The target is a conserved phage C-terminal domain-containing protein from Adlercreutzia equolifaciens.

Target sequence: QEQETRPAEPPEPSVFDVAEPSDEDVRRVVSCINRVARKRLSADTPSVREPIAIRLAQGRTVDELCSVATCKARQWAGWEQAKARLVPKTLFGRKFDEYLADAEEGGGSDAEDERYSGAW

Starting minibinder: QSIAREFAEALRSQGFPASSYDIILPGYRIVREAKRNGGRMSRRDRRALRRAVRRLRRMRRRAAQ

Folding the sequences together gives this model.
Amino acid sequence: QEQETRPAEPPEPSVFDVAEPSDEDVRRVVSCINRVARKRLSADTPSVREPIAIRLAQGRTVDELCSVATCKARQWAGWEQAKARLVPKTLFGRKFDEYLADAEEGGGSDAEDERYSGAW
Amino acid sequence: QSIAREFAEALRSQGFPASSYDIILPGYRIVREAKRNGGRMSRRDRRALRRAVRRLRRMRRRAAQ
Repeated sequence: QEQETRPAEPPEPSVFDVAEPSDEDVRRVVSCINRVARKRLSADTPSVREPIAIRLAQGRTVDELCSVATCKARQWAGWEQAKARLVPKTLFGRKFDEYLADAEEGGGSDAEDERYSGAW
Repeated sequence: QSIAREFAEALRSQGFPASSYDIILPGYRIVREAKRNGGRMSRRDRRALRRAVRRLRRMRRRAAQ
């Protein structure tokens, strides 16, 4: 037999133990963004899916991601180019920690006026 | 324990600076590709993932100071 001459390295079974965000959770976040930003993003598009999936894989919840999107959609409502920025790459990318902190500070109804105090 | 598990554990840590996204994304893609390839990961991808884990851990230590 060939087992003595070909010691193949086995697959890394633990890679399957790495939890991946469910497709359902990703779709829930995309649906939220589409609603609050009036968009038609697809969860199948890599540039849409990847930023969401990464934050969920880090342990963030669908509710946290949706809060960020809702908060920014509200804060940027008067800005003409806001629609182009209300996408996962911007919302969950390099400034995500800042945006999440903003959403958590104004997690009640009082948060809707934060844009005037933050001056942007 | 495998490098893929170490990467997943590093991802679940809090306190990473915003710039960590540029390190996380390539690593995430490596893990996804390995899952599609029956759990197999090239030596090059394994080294890249190990470097990503090291960078994430360094960033976490600096953020904790």

All structures and outcomes here are computed predictions, and none has been confirmed by experiment.

Problem: The template, meaning the best design so far, is initially the starting binder. Its Ala4 touches target Val15, and its Arg29 salt-bridges target Glu50. Is the p.Ala4Phe, p.Arg29Asn mutant predicted to hold on more tightly?

Solution: Seemingly not; its grip stays similar, so the template stands. Phe4 also reaches target Glu12 and Ser14, perhaps offsetting the lost bridge.

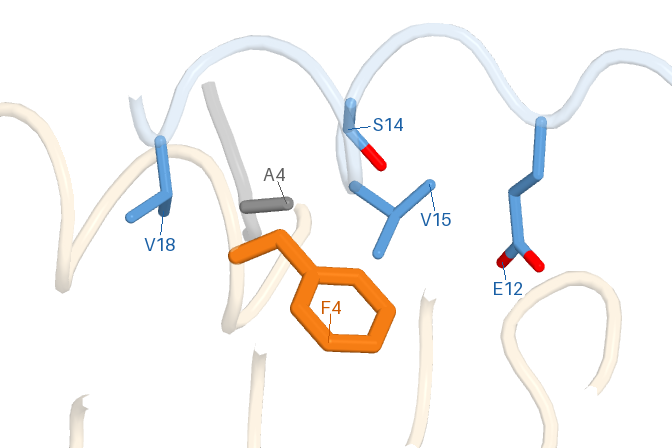
Swap p.Ala4Phe beside target Glu12, Ser14 and Val15, with old side chains gray, new ones orange and target residues blue. Here and below, any dashes link polar atoms that lie close in one sampled model; the text follows the consensus of the predictions, so the two can differ.

Problem: Binder Ile24 rests on target Ile54. Binder Lys35 lies along target Val15, Phe16 and Val18 and salt-bridges Glu20. Do p.Ile24Phe and p.Lys35Glu render the binder less effective?

Solution: Yes, far less in the prediction, which finds no reliable pose. Glu35 may repel target Glu20, though the bulkier Phe24 could also contribute.

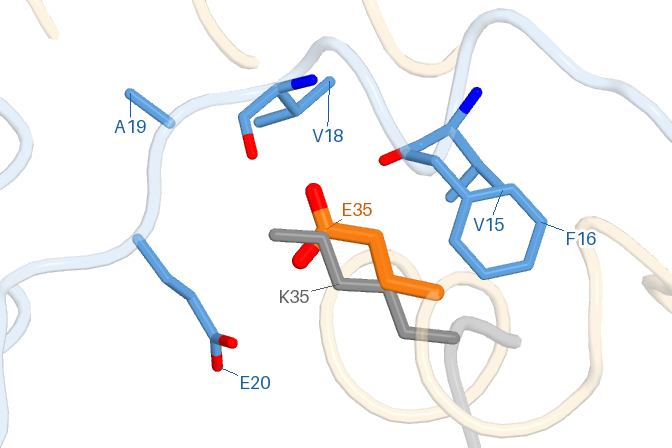
Swap p.Lys35Glu, overlaid on the template's pose, near target Val18 and Glu20.

Problem: Binder Leu11 touches target Gln58, and binder Gly39 shares a backbone hydrogen bond with target Glu12. Should I expect p.Leu11Tyr with p.Gly39Lys to boost binding?

Solution: No, expect a decline. The binder shifts, Tyr11 meets target Ala57, and Lys39 has no lasting contact. The loop may need glycine's flexibility.

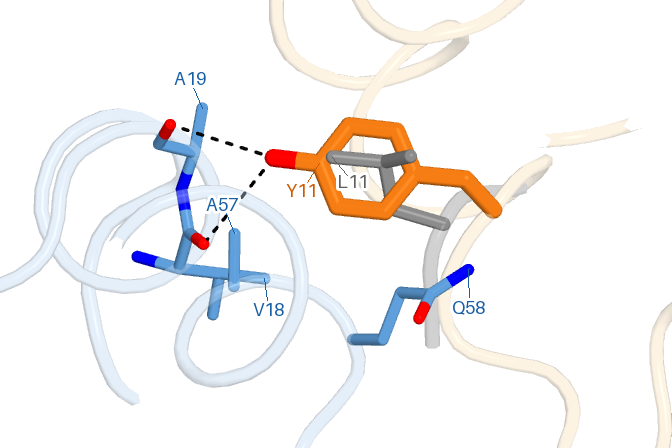
Swap p.Leu11Tyr near target Ala57 and Gln58, with the old binder overlaid on the new pose.

Problem: Binder Ile24 contacts target Ile54, and binder Arg40 leans on target Pro11. Is the p.Ile24Lys, p.Arg40Phe mutant predicted to hold on more tightly?

Solution: Seemingly not; its grip loosens greatly, with no dependable pose. A charge against hydrophobic target Ile54 is one plausible cause.

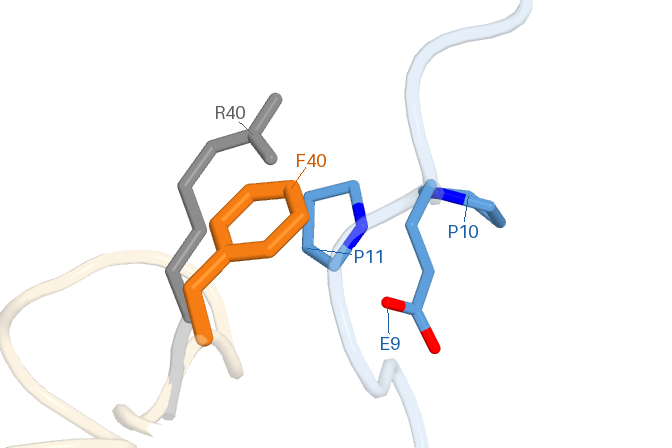
Swap p.Arg40Phe, overlaid on the template's pose, near target Glu9, Pro10 and Pro11.

Problem: Binder Ala18 touches target Arg94. Binder Lys35 bonds to target Glu20 and the Val18 backbone. Do p.Ala18Gly and p.Lys35Arg render the binder less effective?

Solution: No, far more effective by prediction, and this becomes the template. Gly18 only grazes target Arg94, while Arg35 keeps both bonds and adds one to the target's Val15 backbone. Arginine's extra hydrogen-bond donors may explain the gain, although neither swap is isolated.

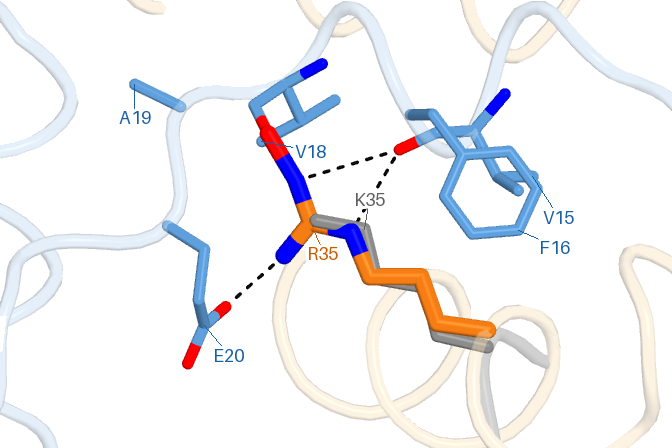
Swap p.Lys35Arg near target Val15, Val18 and Glu20.

Problem: Binder Phe7 grazes target Val18, and binder Arg35 bonds to target Val15, Val18 and Glu20. Should I expect p.Phe7Leu with p.Arg35Lys to boost binding?

Solution: No, expect a steep decline and an uncertain pose. Lysine docks in the starting design, so losing Phe7, perhaps a support for the fold, may matter too.

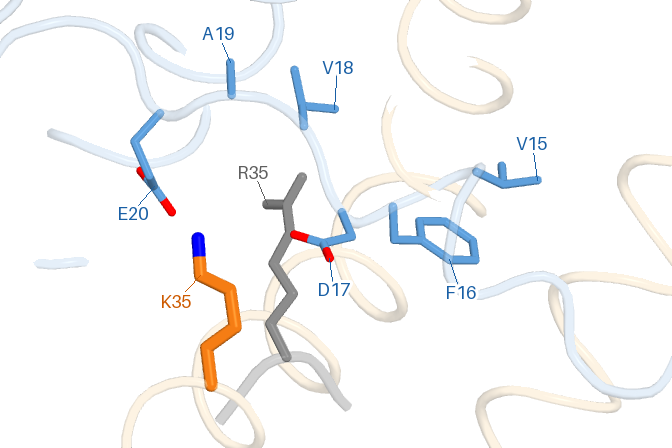
Swap p.Arg35Lys near target Val15, Val18 and Glu20.

Problem: Binder Arg5 bonds to target Ser14 and salt-bridges Asp17, while binder Leu11 contacts target Gln58. Is the p.Arg5Gln, p.Leu11Met mutant predicted to hold on more tightly?

Solution: Seemingly not; its grip stays similar, and the template remains. Gln5 loses the bridge, but Met11 reaches target Ile54 and Ala57, possibly compensating with hydrophobic contact.

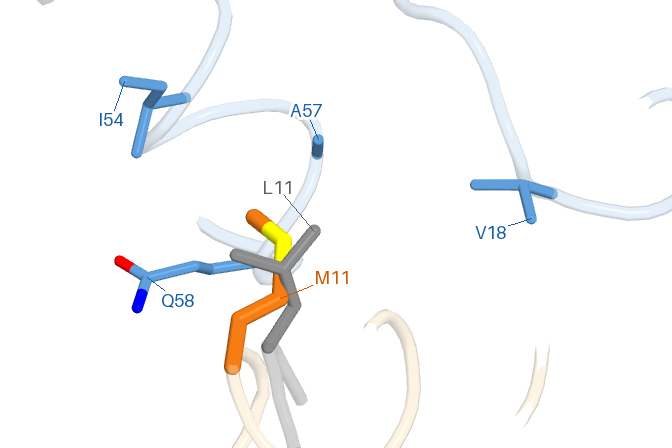
Swap p.Leu11Met near target Ile54, Ala57 and Gln58.

Problem: Binder Ser2 hydrogen-bonds to target Glu12 and Ser14, and binder Ala4 touches target Ser14 and Val15. Do p.Ser2His and p.Ala4Asn render the binder less effective?

Solution: Yes, less effective in the model. The pose moves, and both newcomers merely brush the target. Small side chains probably fit this stretch more closely.

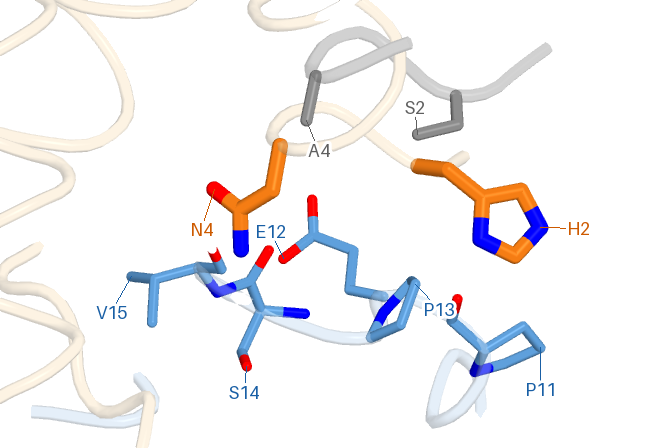
Swaps p.Ser2His and p.Ala4Asn near target Glu12, Pro13 and Ser14.

Problem: Binder Phe7 brushes target Val18, while binder Arg35 bonds to target Val15, Val18 and Glu20. Should I expect p.Phe7Tyr with p.Arg35Ile to boost binding?

Solution: No, expect a large decline. The binder shifts, Tyr7 makes no stable contact, and Ile35 scarcely reaches target Glu20. Isoleucine's side chain offers neither charge nor hydrogen bonds, a likely factor.

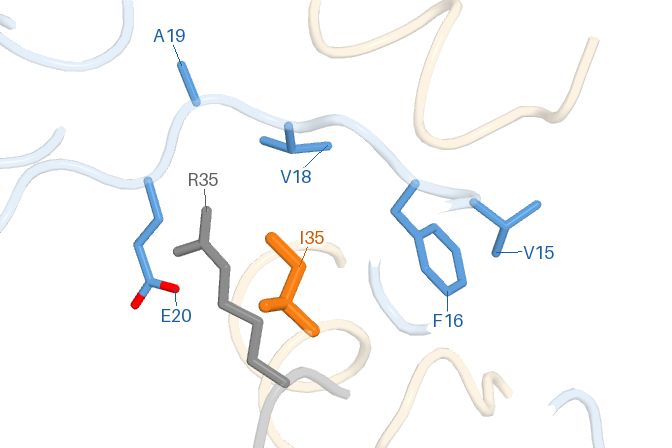
Swap p.Arg35Ile near target Val15, Val18 and Glu20.

Problem: Binder Tyr21 covers target Pro51, Ile54 and Gly93, and binder Arg32 salt-bridges target Glu50. Is the p.Tyr21Ser, p.Arg32Tyr mutant predicted to hold on more tightly?

Solution: Seemingly not; its grip loosens sharply. The pose changes, Tyr32 trades the bridge for contact with target Arg49, and Ser21 loses touch, presumably too small for the patch.

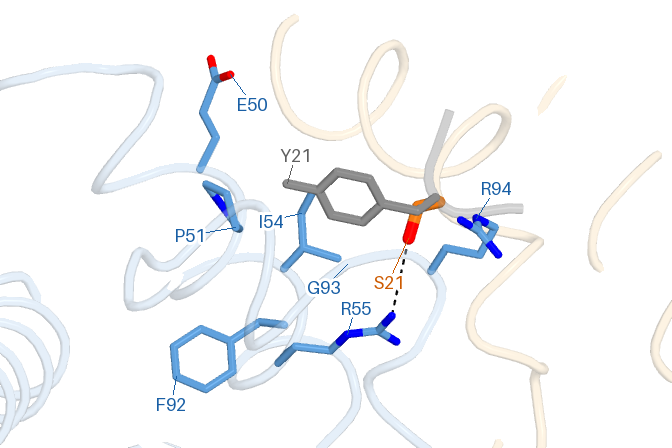
Swap p.Tyr21Ser near target Pro51, Ile54 and Gly93.

Problem: Binder Ile3, early in the first helix, makes a backbone hydrogen bond with target Glu12. Does p.Ile3Pro render the binder less effective?

Solution: No, it is predicted to be more effective and becomes the template. Pro3 hardly touches target Glu12, while binder Leu11 gains target Val18. Proline often suits a helix's start and may steady this one.

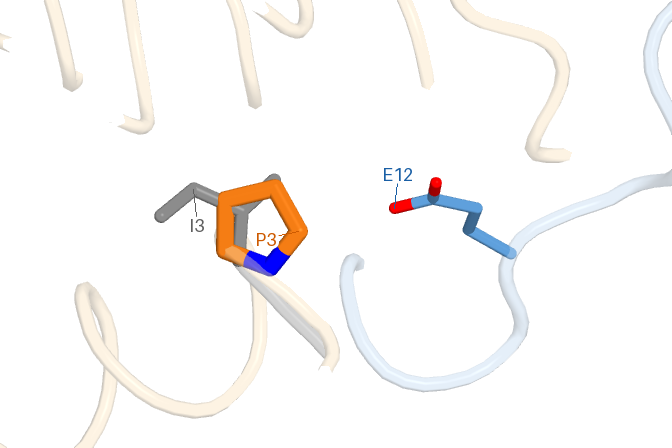
Swap p.Ile3Pro beside target Glu12.

Problem: Binder Ala4 sits against target Ser14 and Val15, and binder Ile24 against target Ile54. Should I expect p.Ala4Tyr with p.Ile24Leu to boost binding?

Solution: No, expect a decline. Both keep their partners, so their contacts do not explain it. Elsewhere, binder Arg32 loses its bridge to target Glu50.

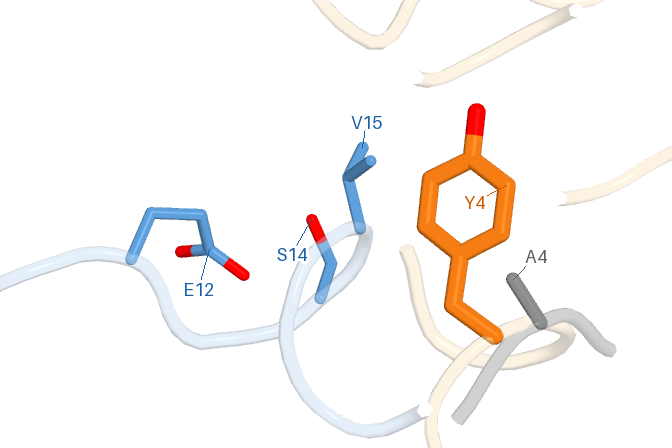
Swap p.Ala4Tyr near target Ser14 and Val15.

Problem: Binder Arg5 bonds to target Ser14 and pairs with Asp17. Is the lone p.Arg5Gln mutant predicted to hold on more tightly?

Solution: Seemingly not; its grip loosens. Neutral Gln5 touches target Ser14 but cannot salt-bridge Asp17. The charge thus appears useful, and Met11 may have masked its loss earlier.

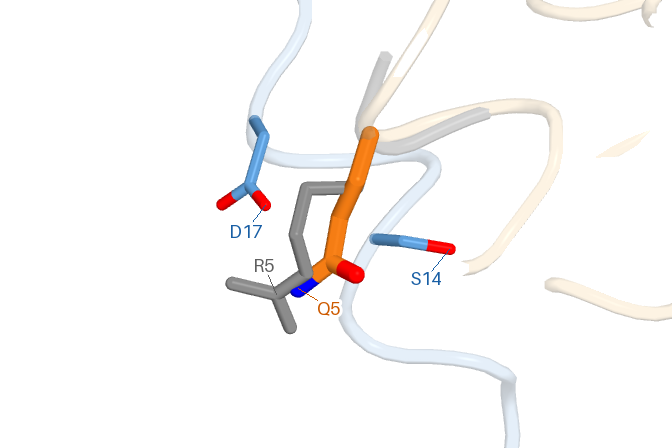
Swap p.Arg5Gln near target Ser14 and Asp17.

Problem: Binder Ala8 nestles against target Asp17 and Val18, and binder Asp22 salt-bridges target Arg94. Do p.Ala8Gln and p.Asp22His render the binder less effective?

Solution: Yes, far less in the model. Gln8 keeps only target Val18, and His22 has no steady partner. Crowding, the lost charge pair or both could be responsible.

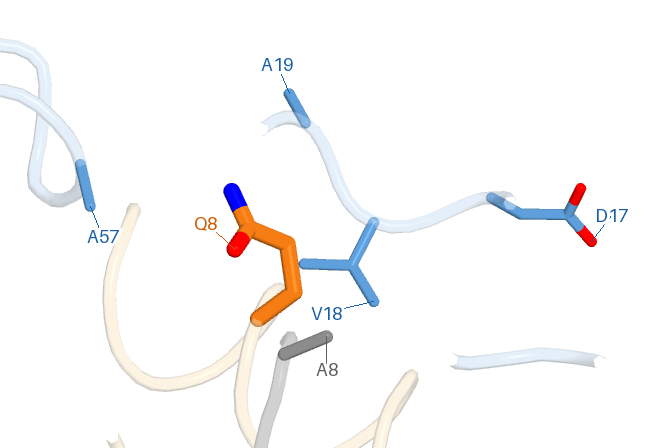
Swap p.Ala8Gln near target Asp17 and Val18.

Problem: Binder Tyr21 lies on target Pro51, Ile54 and Gly93, and binder Ala34 skims target Val15. Should I expect p.Tyr21Leu with p.Ala34Val to boost binding?

Solution: No, expect a marked decline. Leu21 keeps those partners and Val34 presses on target Val15, but bridges to target Arg94 and Glu50 disappear. Leucine may fill the patch less well than a ring.

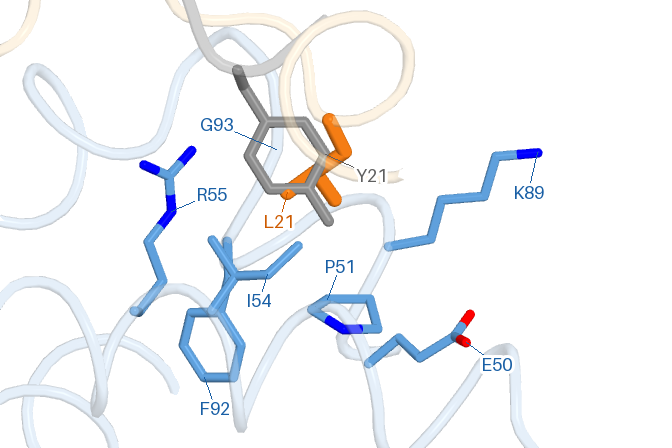
Swap p.Tyr21Leu near target Pro51, Ile54 and Gly93.

Problem: Binder Tyr28 spans target Val18, Ala53 and Ile54. Is the p.Tyr28Arg mutant predicted to hold on more tightly?

Solution: Seemingly not; its grip loosens drastically, and no convincing pose emerges. This single swap suggests that these nonpolar residues accept a ring much better than a positive charge.

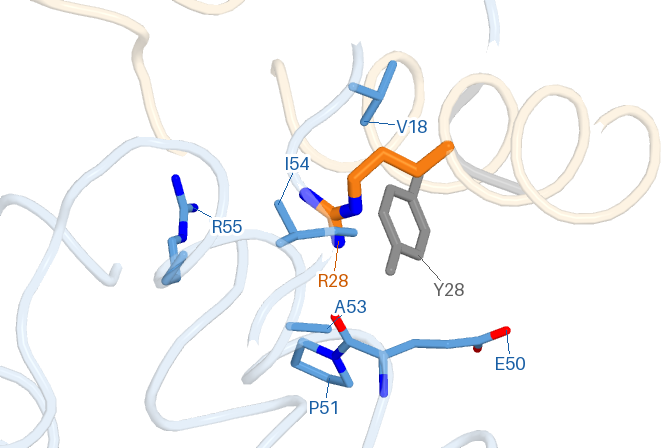
Swap p.Tyr28Arg, overlaid on the template's pose, near target Val18, Ala53 and Ile54.

Problem: Binder Leu11 touches target Val18 and Gln58, and binder Arg46 salt-bridges target Glu9 and Glu12. Do p.Leu11Thr and p.Arg46His render the binder less effective?

Solution: Yes, far less by prediction. Thr11 has just a backbone bond to target Gln58, and His46 holds neither glutamate. Lost packing and lost charge may both count.

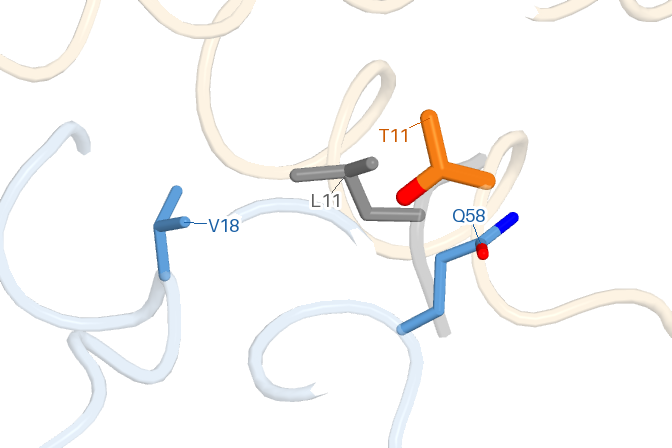
Swap p.Leu11Thr near target Val18 and Gln58.

Problem: Binder Leu11 contacts target Val18 and Gln58, and binder Tyr21 contacts target Pro51, Ile54 and Gly93. Should I expect p.Leu11Tyr with p.Tyr21Trp to boost binding?

Solution: Yes, a boost is likely, and this mutant becomes the template. Tyr11 meets target Ile54, Ala57 and Gln58, while Trp21 adds target Arg55 and Arg94. The larger rings probably bury more surface. Tyr11's earlier setback may therefore reflect its companion, Lys39.

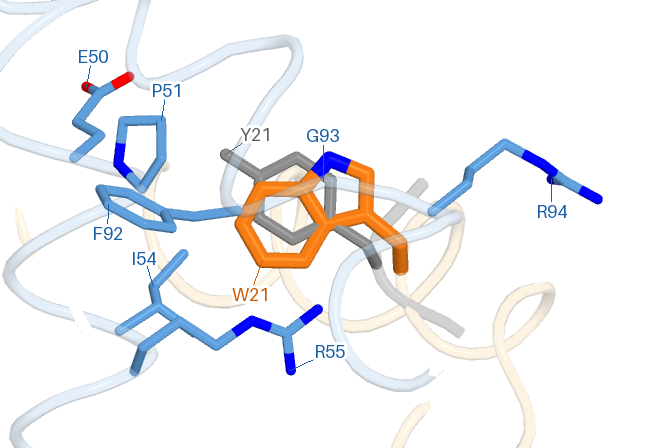
Swap p.Tyr21Trp near target Pro51, Ile54, Arg55, Gly93 and Arg94.

Problem: Binder Gln14 hydrogen-bonds to target Arg60 and the Gln58 backbone, and binder Gly18 grazes target Arg94. Is the p.Gln14Glu, p.Gly18Trp mutant predicted to hold on more tightly?

Solution: Seemingly not; its grip loosens severely, leaving no trustworthy pose. Glutamate lacks glutamine's side-chain hydrogen-bond donor, and tryptophan may not fit where glycine sits.

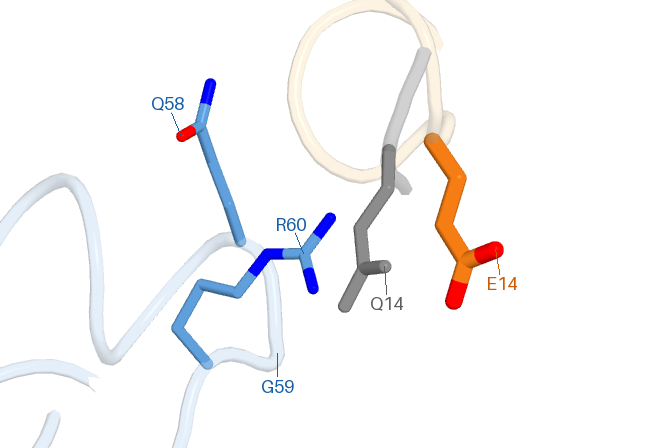
Swap p.Gln14Glu near target Gln58, Gly59 and Arg60.

The best design carries p.Ile3Pro, p.Leu11Tyr, p.Ala18Gly, p.Tyr21Trp and p.Lys35Arg. It has a confidently modelled interface and is predicted to bind far better than the start.

Final sequence: QSPAREFAEAYRSQGFPGSSWDIILPGYRIVREARRNGGRMSRRDRRALRRAVRRLRRMRRRAAQ

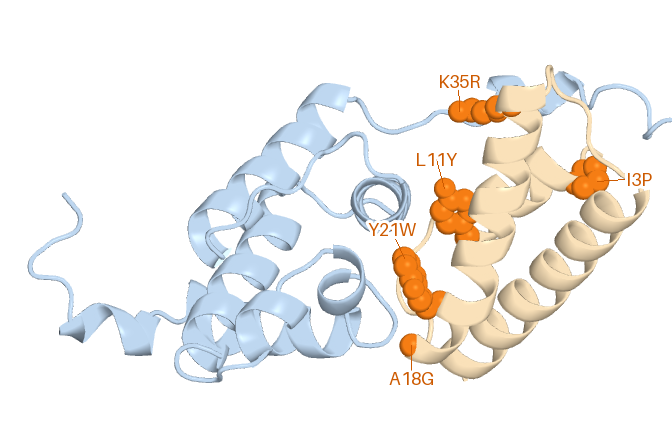
The final complex, with the target pale blue, the binder pale orange and side chains changed from the start as orange spheres.

The predictions favor hydrophobic cover around target Ile54, supplied by binder Tyr11, Trp21, Ile24 and Tyr28. They favor binder Arg35 against the target's Val15 to Glu20 stretch, Pro3 starting the first helix, and small residues at binder positions 2, 8, 18 and 39. Around this core, binder Arg5, Arg32 and Arg46 pair with target Asp17, Glu50 and Glu12, binder Asp22 with target Arg94, and binder Gln14 with target Arg60.

They disfavor charges at binder positions 24 and 28, smaller side chains at 11 and 21, and loss of the positive charge at 5 or 35. Only the preferences at 3, 5 and 28 rest on single swaps; the rest are inferred from pairs.